# Designing a minibinder for a DUF3768 domain-containing protein

The target was a DUF3768 domain-containing protein from Alphaproteobacteria.

Target sequence: MSTLDTDRDALQEMQDEHTARIRELNDAFRTRTGLIAPWIALGELVITRGVAAHGNDFINRALEEVRAFSEFTESNDPWGEHDFGVFALDGVTLNWKVDCYDEERETASPDASDPAQTRRVLTVMLAEEY

Starting binder: MTLEEAFENFVKRAKEIFGDNFLGAEMIGDEYYILIFYIVLEHTPEERKRLKEAYEIFKREVEAL

Co-folded model of the target and the binder:
């Protein structure tokens, strides 16, 4: 095995670890199970008006489904970041999505594996609104 | 002021900013490691900017504890 092959394997492992950290932070944020951070952070949950139109009970149940979502597969989560899901509630199809913004919530985070630089936004929407 | 009072001040400011679009907020963690997590209907960039200002006030109040 050449030193070039060893270097490529090390870079792949670093990228896999980076992806795993993003996935872990996305999961902790969505499930609100809490990763200990050395700082105070702000998170946001947005519910579209289409979802809200179904009423408060529907909203609460949809949020519970999003929190409990675990049906990730290679086909529906090919990048392994756990940042998107589709589910049904009362015959209505919904999507949820985690977007990682910079601290100002203006552009993409410089590094989604670093909570200090990242404002996470979870959006719950009807599939037709995606 | 207590941590809970600082959080209630943030919630009050968020309610003033978003009105009926504000659905609530949670504080997760403890006095050393805190995630403030707020829940809203769709909102405007101006409302989000005002919310960030309210959050900066919360951070200062916590740091003074």
């Amino acid at each position: 095995m050449s030193t070039l092959d060893t270097d490529r394997d090390a870079l792949q492992e670093m990228q896999d670890e980076h992806t795993a950290r993003i996935r872990e932070l996305n999961d902790a944020f969505r499930t609100r199970t809490g990763l200990i951070a050395p700082w105070i952070a702000l998170g946001e949950l947005v519910i579209t008006r289409g979802v809200a139109a179904h009423g408060n009970d529907f909203i609460n149940r949809a949020l519970e489904e999003v929190r409990a979502f675990s049906e990730f597969t290679e086909s529906n989560d090919p990048w392994g970041e756990h940042d998107f899901g589709v589910f049904a509630l009362d015959g209505v199809t919904l999507n949820w999505k985690v977007d990682c913004y910079d601290e100002e919530r203006e552009t993409a985070s410089p590094d989604a594996s670093d909570p200090a630089q990242t404002r996470r936004v979870l959006t719950v929407m009807l599939a037709e609104e995606y | 002021m207590t941590l809970e009072e600082a959080f209630e001040n943030f919630v009050k400011r968020a309610k003033e900013i978003f009105g009926d679009n504000f659905l609530g907020a949670e504080m997760i963690g403890d006095e050393y490691y805190i995630l403030i997590f707020y829940i809203v209907l769709e909102h405007t960039p101006e409302e989000r900017k005002r919310l960030k200002e309210a959050y900066e006030i919360f951070k200062r109040e916590v740091e003074a504890l």

All structures and binding outcomes here were computed predictions, not measurements.

## Trial 1: I39P

The I39P variant was predicted to bind far worse. Ile39, in the binder's second strand, had rested against target Leu45. Proline instead met target Thr48 and Arg49 in a shifted pose, and binder Ile36 lost its backbone hydrogen bonds to target Ala41 and Gly43. Proline, rigid and lacking an amide hydrogen, probably distorted the strand.

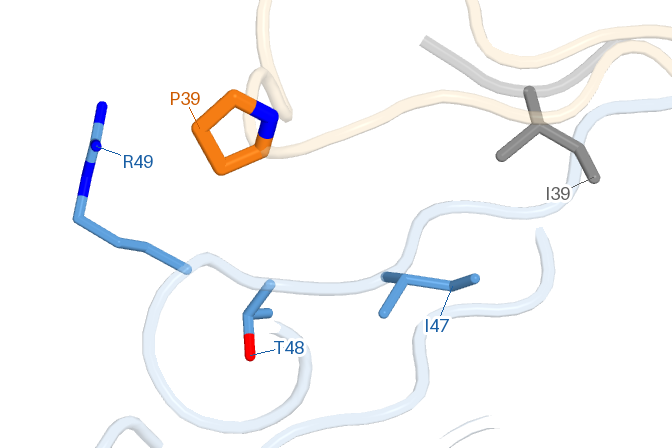
I39P near target Ile47, Thr48 and Arg49 (blue), with the old binder laid onto the new pose, the old side chain gray and the new one orange. Throughout, dashed lines are the polar contacts of just the one model drawn; a bond that most other predictions lack is treated as absent in the text.

## Trial 2: L35N and Y38W

In the models, L35N with Y38W appeared to compromise binding severely. On the second strand, Asn35 gave up leucine's packing against target Ala41 and Leu42, while Trp38 lost tyrosine's hydrogen bond to target Glu44. Either change could have been responsible.

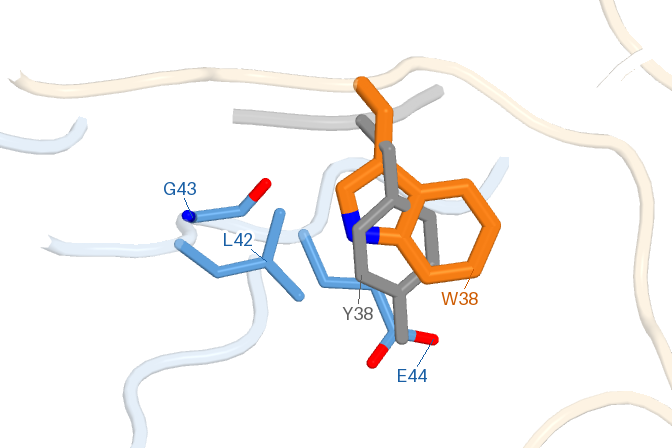
Y38W beside target Leu42, Gly43 and Glu44.

## Trial 3: L35Q

Introducing L35Q increased predicted affinity, making this the best design so far. Glutamine left target Ala41 and Leu42 to hydrogen-bond with the backbone of target Gly34 and Ile36. One carbon longer than asparagine, it may have reached partners that the shorter amide only grazed.

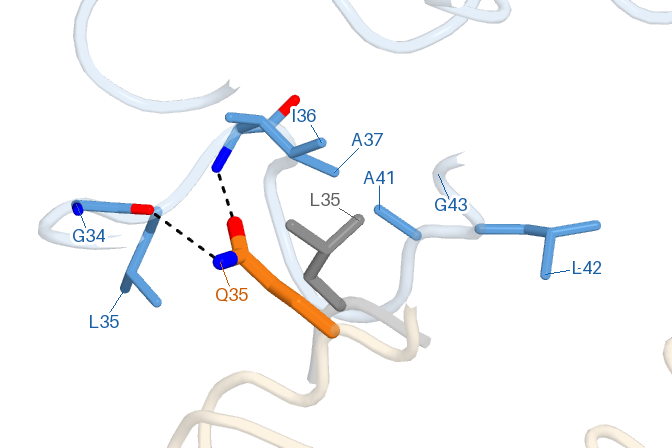
L35Q among target Gly34, Ile36, Ala41 and Leu42.

## Trial 4: F10V and K52H

F10V and K52H gave a much poorer predicted binder than the best design so far. In the first helix, Val10 lost phenylalanine's faint contact with target Leu42. In the second, His52 traded a salt bridge with target Glu104 for a hydrogen bond to target Arg119. Binder Gln35 also lost its new hydrogen bonds, so the cause may have been distributed.

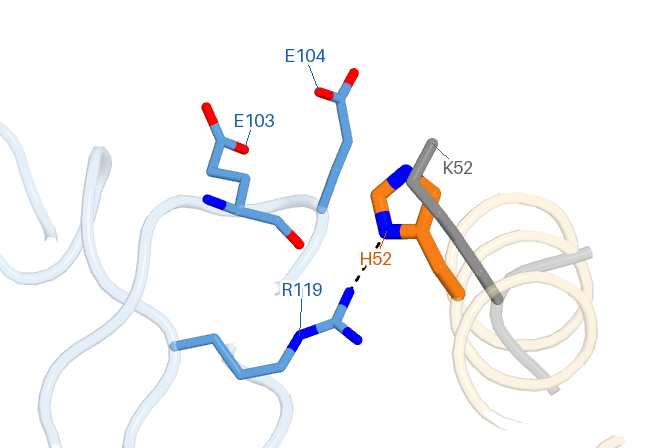
K52H near target Glu103, Glu104 and Arg119.

## Trial 5: I28P and Q35V

The variant with I28P and Q35V was expected to bind worse. Pro28, in the first strand, still touched target Arg32, but the pose moved and Val35 paired its backbone with target Ala41 and Gly43. These had been binder Ile36's partners, suggesting that the strands had slipped out of register.

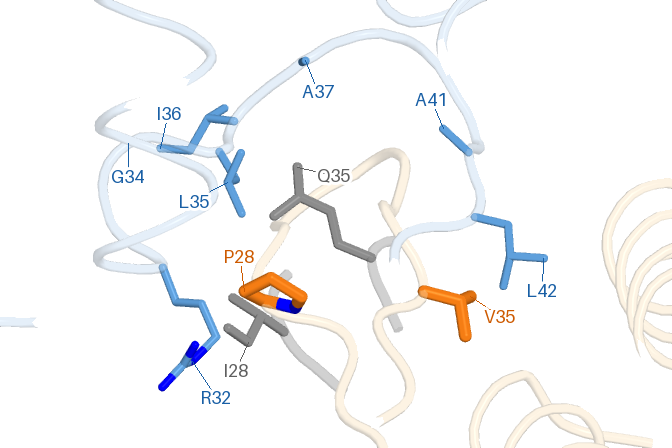
Q35V and I28P with target Arg32, Ile36, Ala41 and Leu42.

## Trial 6: Y38L and L41I

Y38L with L41I appeared to boost modelled binding, and both second-strand replacements were kept. Leu38 gave up tyrosine's hydrogen bond to target Glu44 but preserved the backbone pairing, while residue 41 moved from target Ile47 to Ala52. The aliphatic pair may have fitted better, though neither was tested alone.

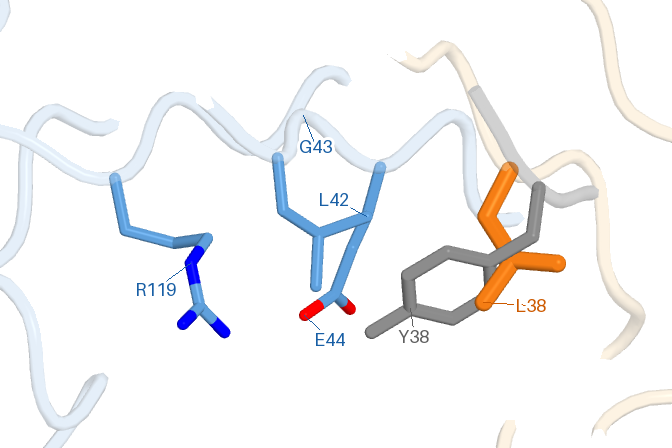
Y38L beside target Leu42, Gly43 and Glu44.

## Trial 7: Y33E, H43P, L51R and Y55L

Introducing Y33E, H43P, L51R and Y55L raised computed affinity, and all four were carried forward. In the binder's loops, Glu33 largely let go of target Leu35 and Pro38, and Pro43 exchanged a hydrogen bond to target Glu44 for contact with target Val46.

In the second helix, Arg51 and Leu55 stayed against target Leu42, although tyrosine's hydrogen bond there disappeared. Binder Arg51 and Arg48 both formed salt bridges with target Glu44, a plausible benefit that cannot be separated from the other changes.

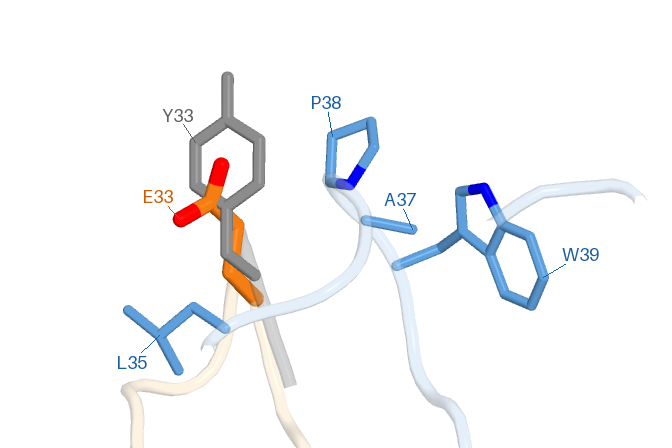
Y33E near target Leu35, Ala37, Pro38 and Trp39.

## Trial 8: F10M and I34V

With F10M and I34V, the binder was predicted to fall short of the best design so far. Met10 lost the first helix's contact with target Leu42. Val34, on the second strand, still touched target Ile40 but lost a backbone hydrogen bond to target Trp39. Either loss might have mattered.

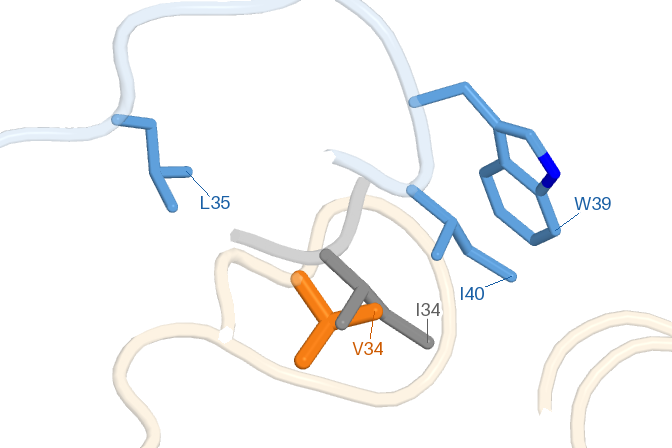
I34V beside target Leu35, Trp39 and Ile40.

## Trial 9: R48H

The R48H variant bound worse in the prediction. This second-helix position lost its salt bridge with target Glu44 and settled against target Arg105. Histidine is shorter than arginine and mostly uncharged, so the missing charge pair was the likely cause.

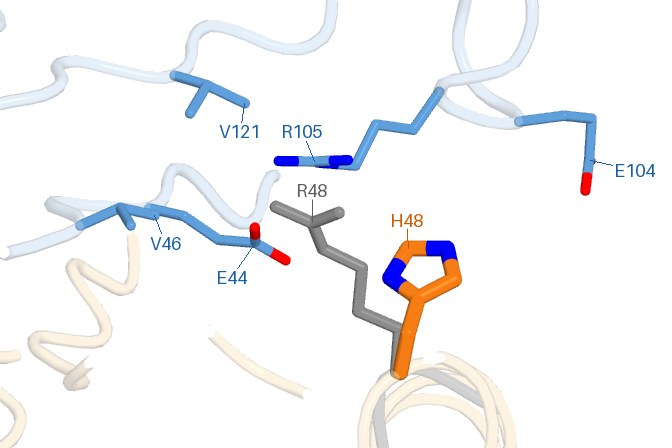
R48H near target Glu44 and Arg105.

## Trial 10: Q35Y and R51L

Q35Y with R51L appeared neutral for predicted binding and was not kept. On the second strand, Tyr35 spread over a broader patch than glutamine, including target Phe29 and Leu42. On the helix, Leu51 lost the salt bridge to target Glu44. A gain may have offset a loss, or neither mattered much.

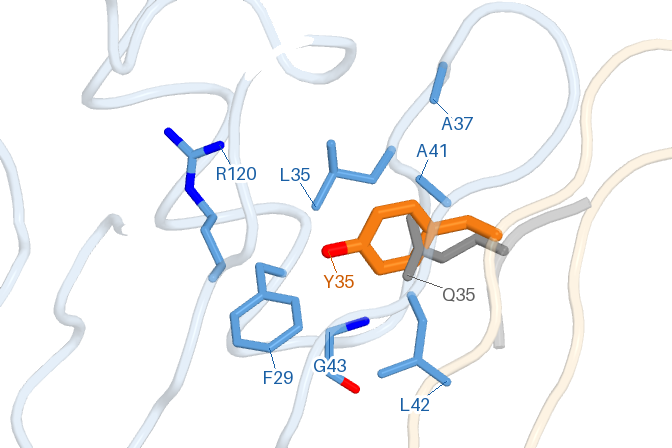
Q35Y among target Phe29, Leu35, Ala41, Leu42 and Gly43.

## Trial 11: I36V, L38Y, V40Y and E42Y

Introducing I36V, L38Y, V40Y and E42Y sharply decreased predicted affinity. Backbone pairing survived along the second strand, and Val36 still touched target Leu42. Tyr38 and Tyr40 both hydrogen-bonded to target Glu44, which lost its salt bridge with binder Arg48, while Tyr42 left target Thr48 and Arg49. The bulky rings may have displaced better interactions.

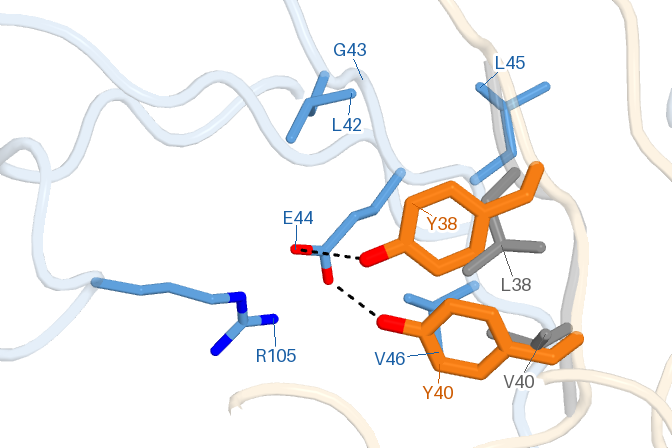
L38Y and V40Y along target Gly43, Glu44, Leu45 and Val46.

## Trial 12: I39V

I39V put the binder on par with the best design so far in predicted binding, so isoleucine stayed. Valine kept the contact with target Leu45 but not Leu63. Unlike proline, it suits a strand, which probably counted for more than reach.

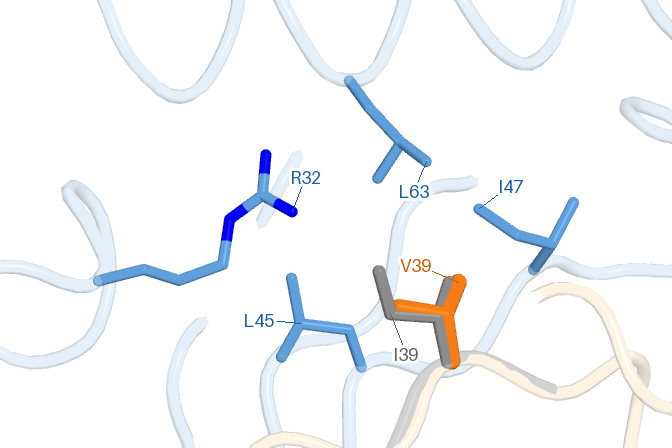
I39V near target Leu45 and Leu63.

## Trial 13: I28R

The I28R variant was expected to bind about equally well and was set aside. This first-strand position swapped packing against target Thr33 and Gly34 for a hydrogen bond to the backbone of target Arg32, apparently an even exchange.

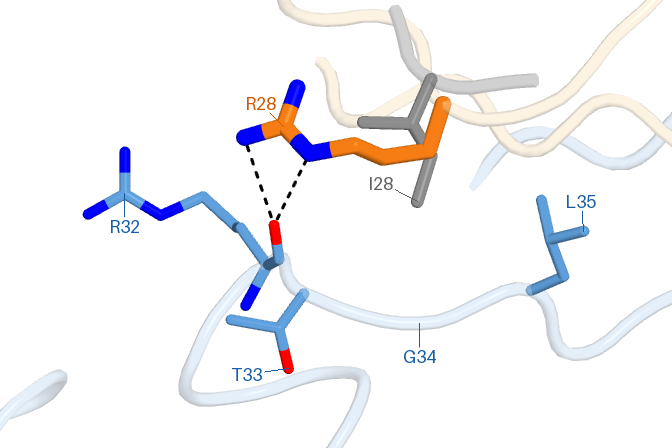
I28R beside target Arg32, Thr33 and Gly34.

## Trial 14: I39M and E42M

In the models, I39M with E42M seemed to leave binding as it was, and neither was adopted. Met39, like valine, touched target Leu45 but not Leu63. In the loop, Met42 lost glutamate's hydrogen bond to target Arg49 yet kept its packing and its backbone bond to target Ile47, suggesting that the charge was dispensable.

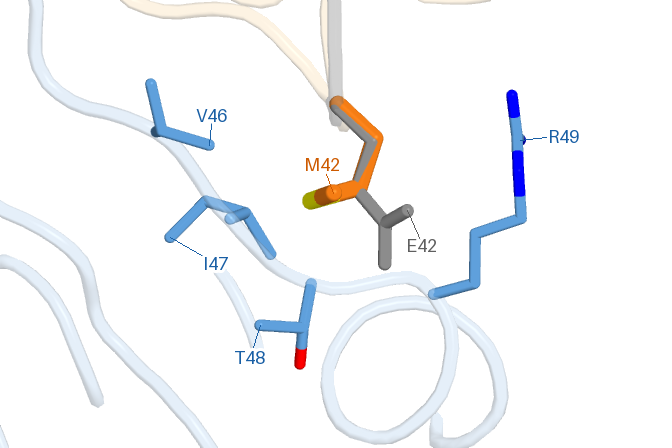
E42M beside target Ile47, Thr48 and Arg49.

## Trial 15: E26D, V40A, I41E and R51Q

Introducing E26D, V40A, I41E and R51Q greatly reduced computed affinity. On the second strand, Glu41 gained a salt bridge with target Arg49, but Ala40 lost its backbone bond to target Leu45. Asp26 on the first strand and Gln51 on the second helix lost salt bridges to target Arg67 and Glu44, respectively. The pose shifted too, leaving no single culprit.

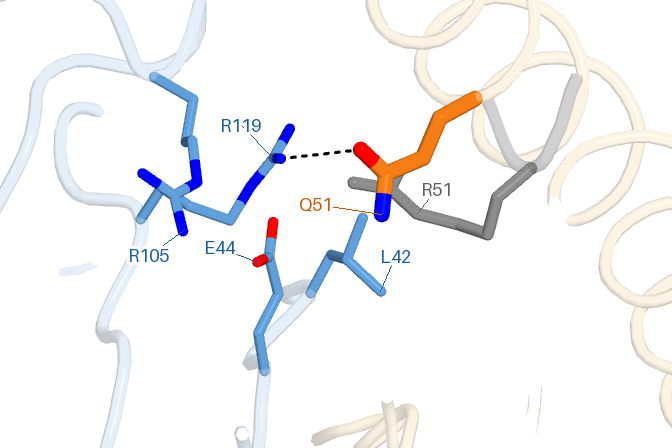
R51Q near target Leu42, Glu44, Arg105 and Arg119.

## Trial 16: I34L

With I34L, predicted binding roughly matched the best design so far, which stayed in place. Leucine preserved both the packing against target Ile40 and the backbone bonds to target Trp39 and Ala41, so the exact branching seemed unimportant here.

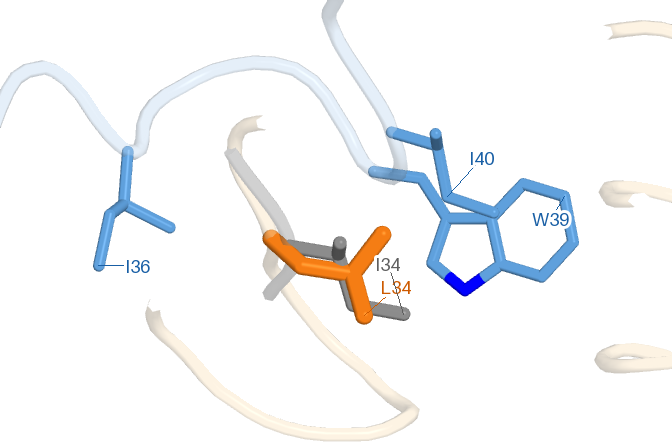
I34L beside target Ile36, Trp39 and Ile40.

## Trial 17: E26N, E33M, F37W and V40M

The variant combining E26N, E33M, F37W and V40M was predicted to bind worse. Asn26 replaced salt bridges to target Arg32 and Arg67 with a hydrogen bond to the former. Trp37 kept phenylalanine's partners, while Met33 and Met40 added contacts with target Leu35 and Glu44, respectively. Losing the first strand's charge pairs may have outweighed the extra packing, though that was not isolated.

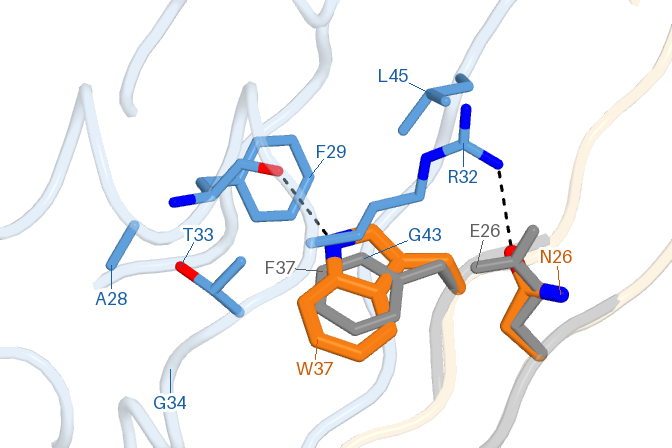
F37W and E26N near target Phe29, Arg32 and Leu45.

## Trial 18: E42D

E42D appeared neutral for modelled binding and was not kept. The shorter acid retained this loop position's contacts with target Ile47, Thr48 and Arg49, consistent with the tolerance seen for methionine.

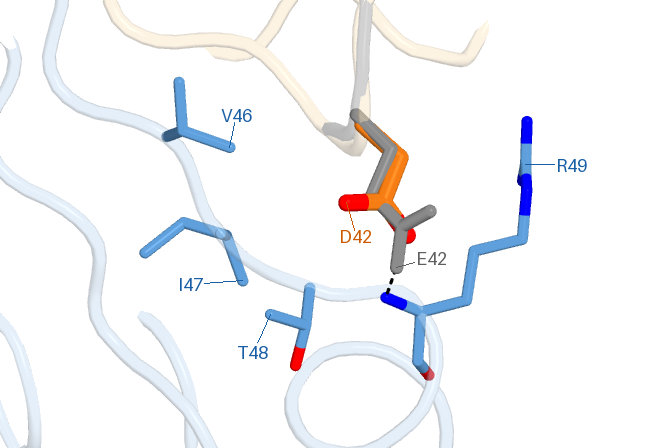
E42D beside target Ile47, Thr48 and Arg49.

## The resulting design

The overall best came from trial 7 and carried Y33E, L35Q, Y38L, L41I, H43P, L51R and Y55L. It was predicted to bind far better than the start, with a confidently modelled interface.

Final binder: MTLEEAFENFVKRAKEIFGDNFLGAEMIGDEYEIQIFLIVIEPTPEERKRRKEALEIFKREVEAL

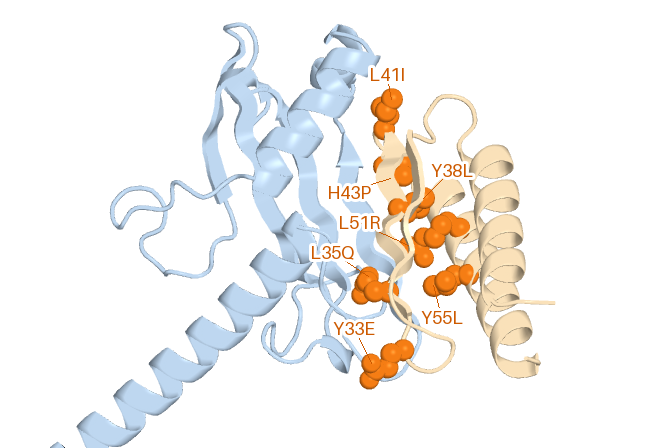
The final complex, with the target pale blue, the binder pale orange and side chains that differ from the start as orange spheres.

## What this target wants from a binder

The predictions favored a binder strand whose residues 34, 36, 38, 40 and 42 paired with the target's backbone from Trp39 to Ile47. Aliphatic side chains suited binder positions 34, 36 and 38 to 41, with Phe37 lying against target Phe29, Arg32 and Leu45. Glutamine beat leucine at binder position 35, the only improvement traced to a single replacement, while 28 and 42 tolerated different chemistries.

Around that strand, the favored design covered target Leu42 with Phe10 and Leu55, and target Ile40 with Phe58, Lys59 and Val62. It also matched charges: binder Glu26 with target Arg32 and Arg67, binder Lys52 with target Glu104, and binder Arg48 and Arg51 with target Glu44. Of these, Arg48 had the most direct support.

The predictions argued against proline within the pairing strand and against losing Arg48's salt bridge. Less certainly, because those replacements came in groups, they disfavored large aromatics at binder positions 38 and 40, and replacing Phe10 or Glu26.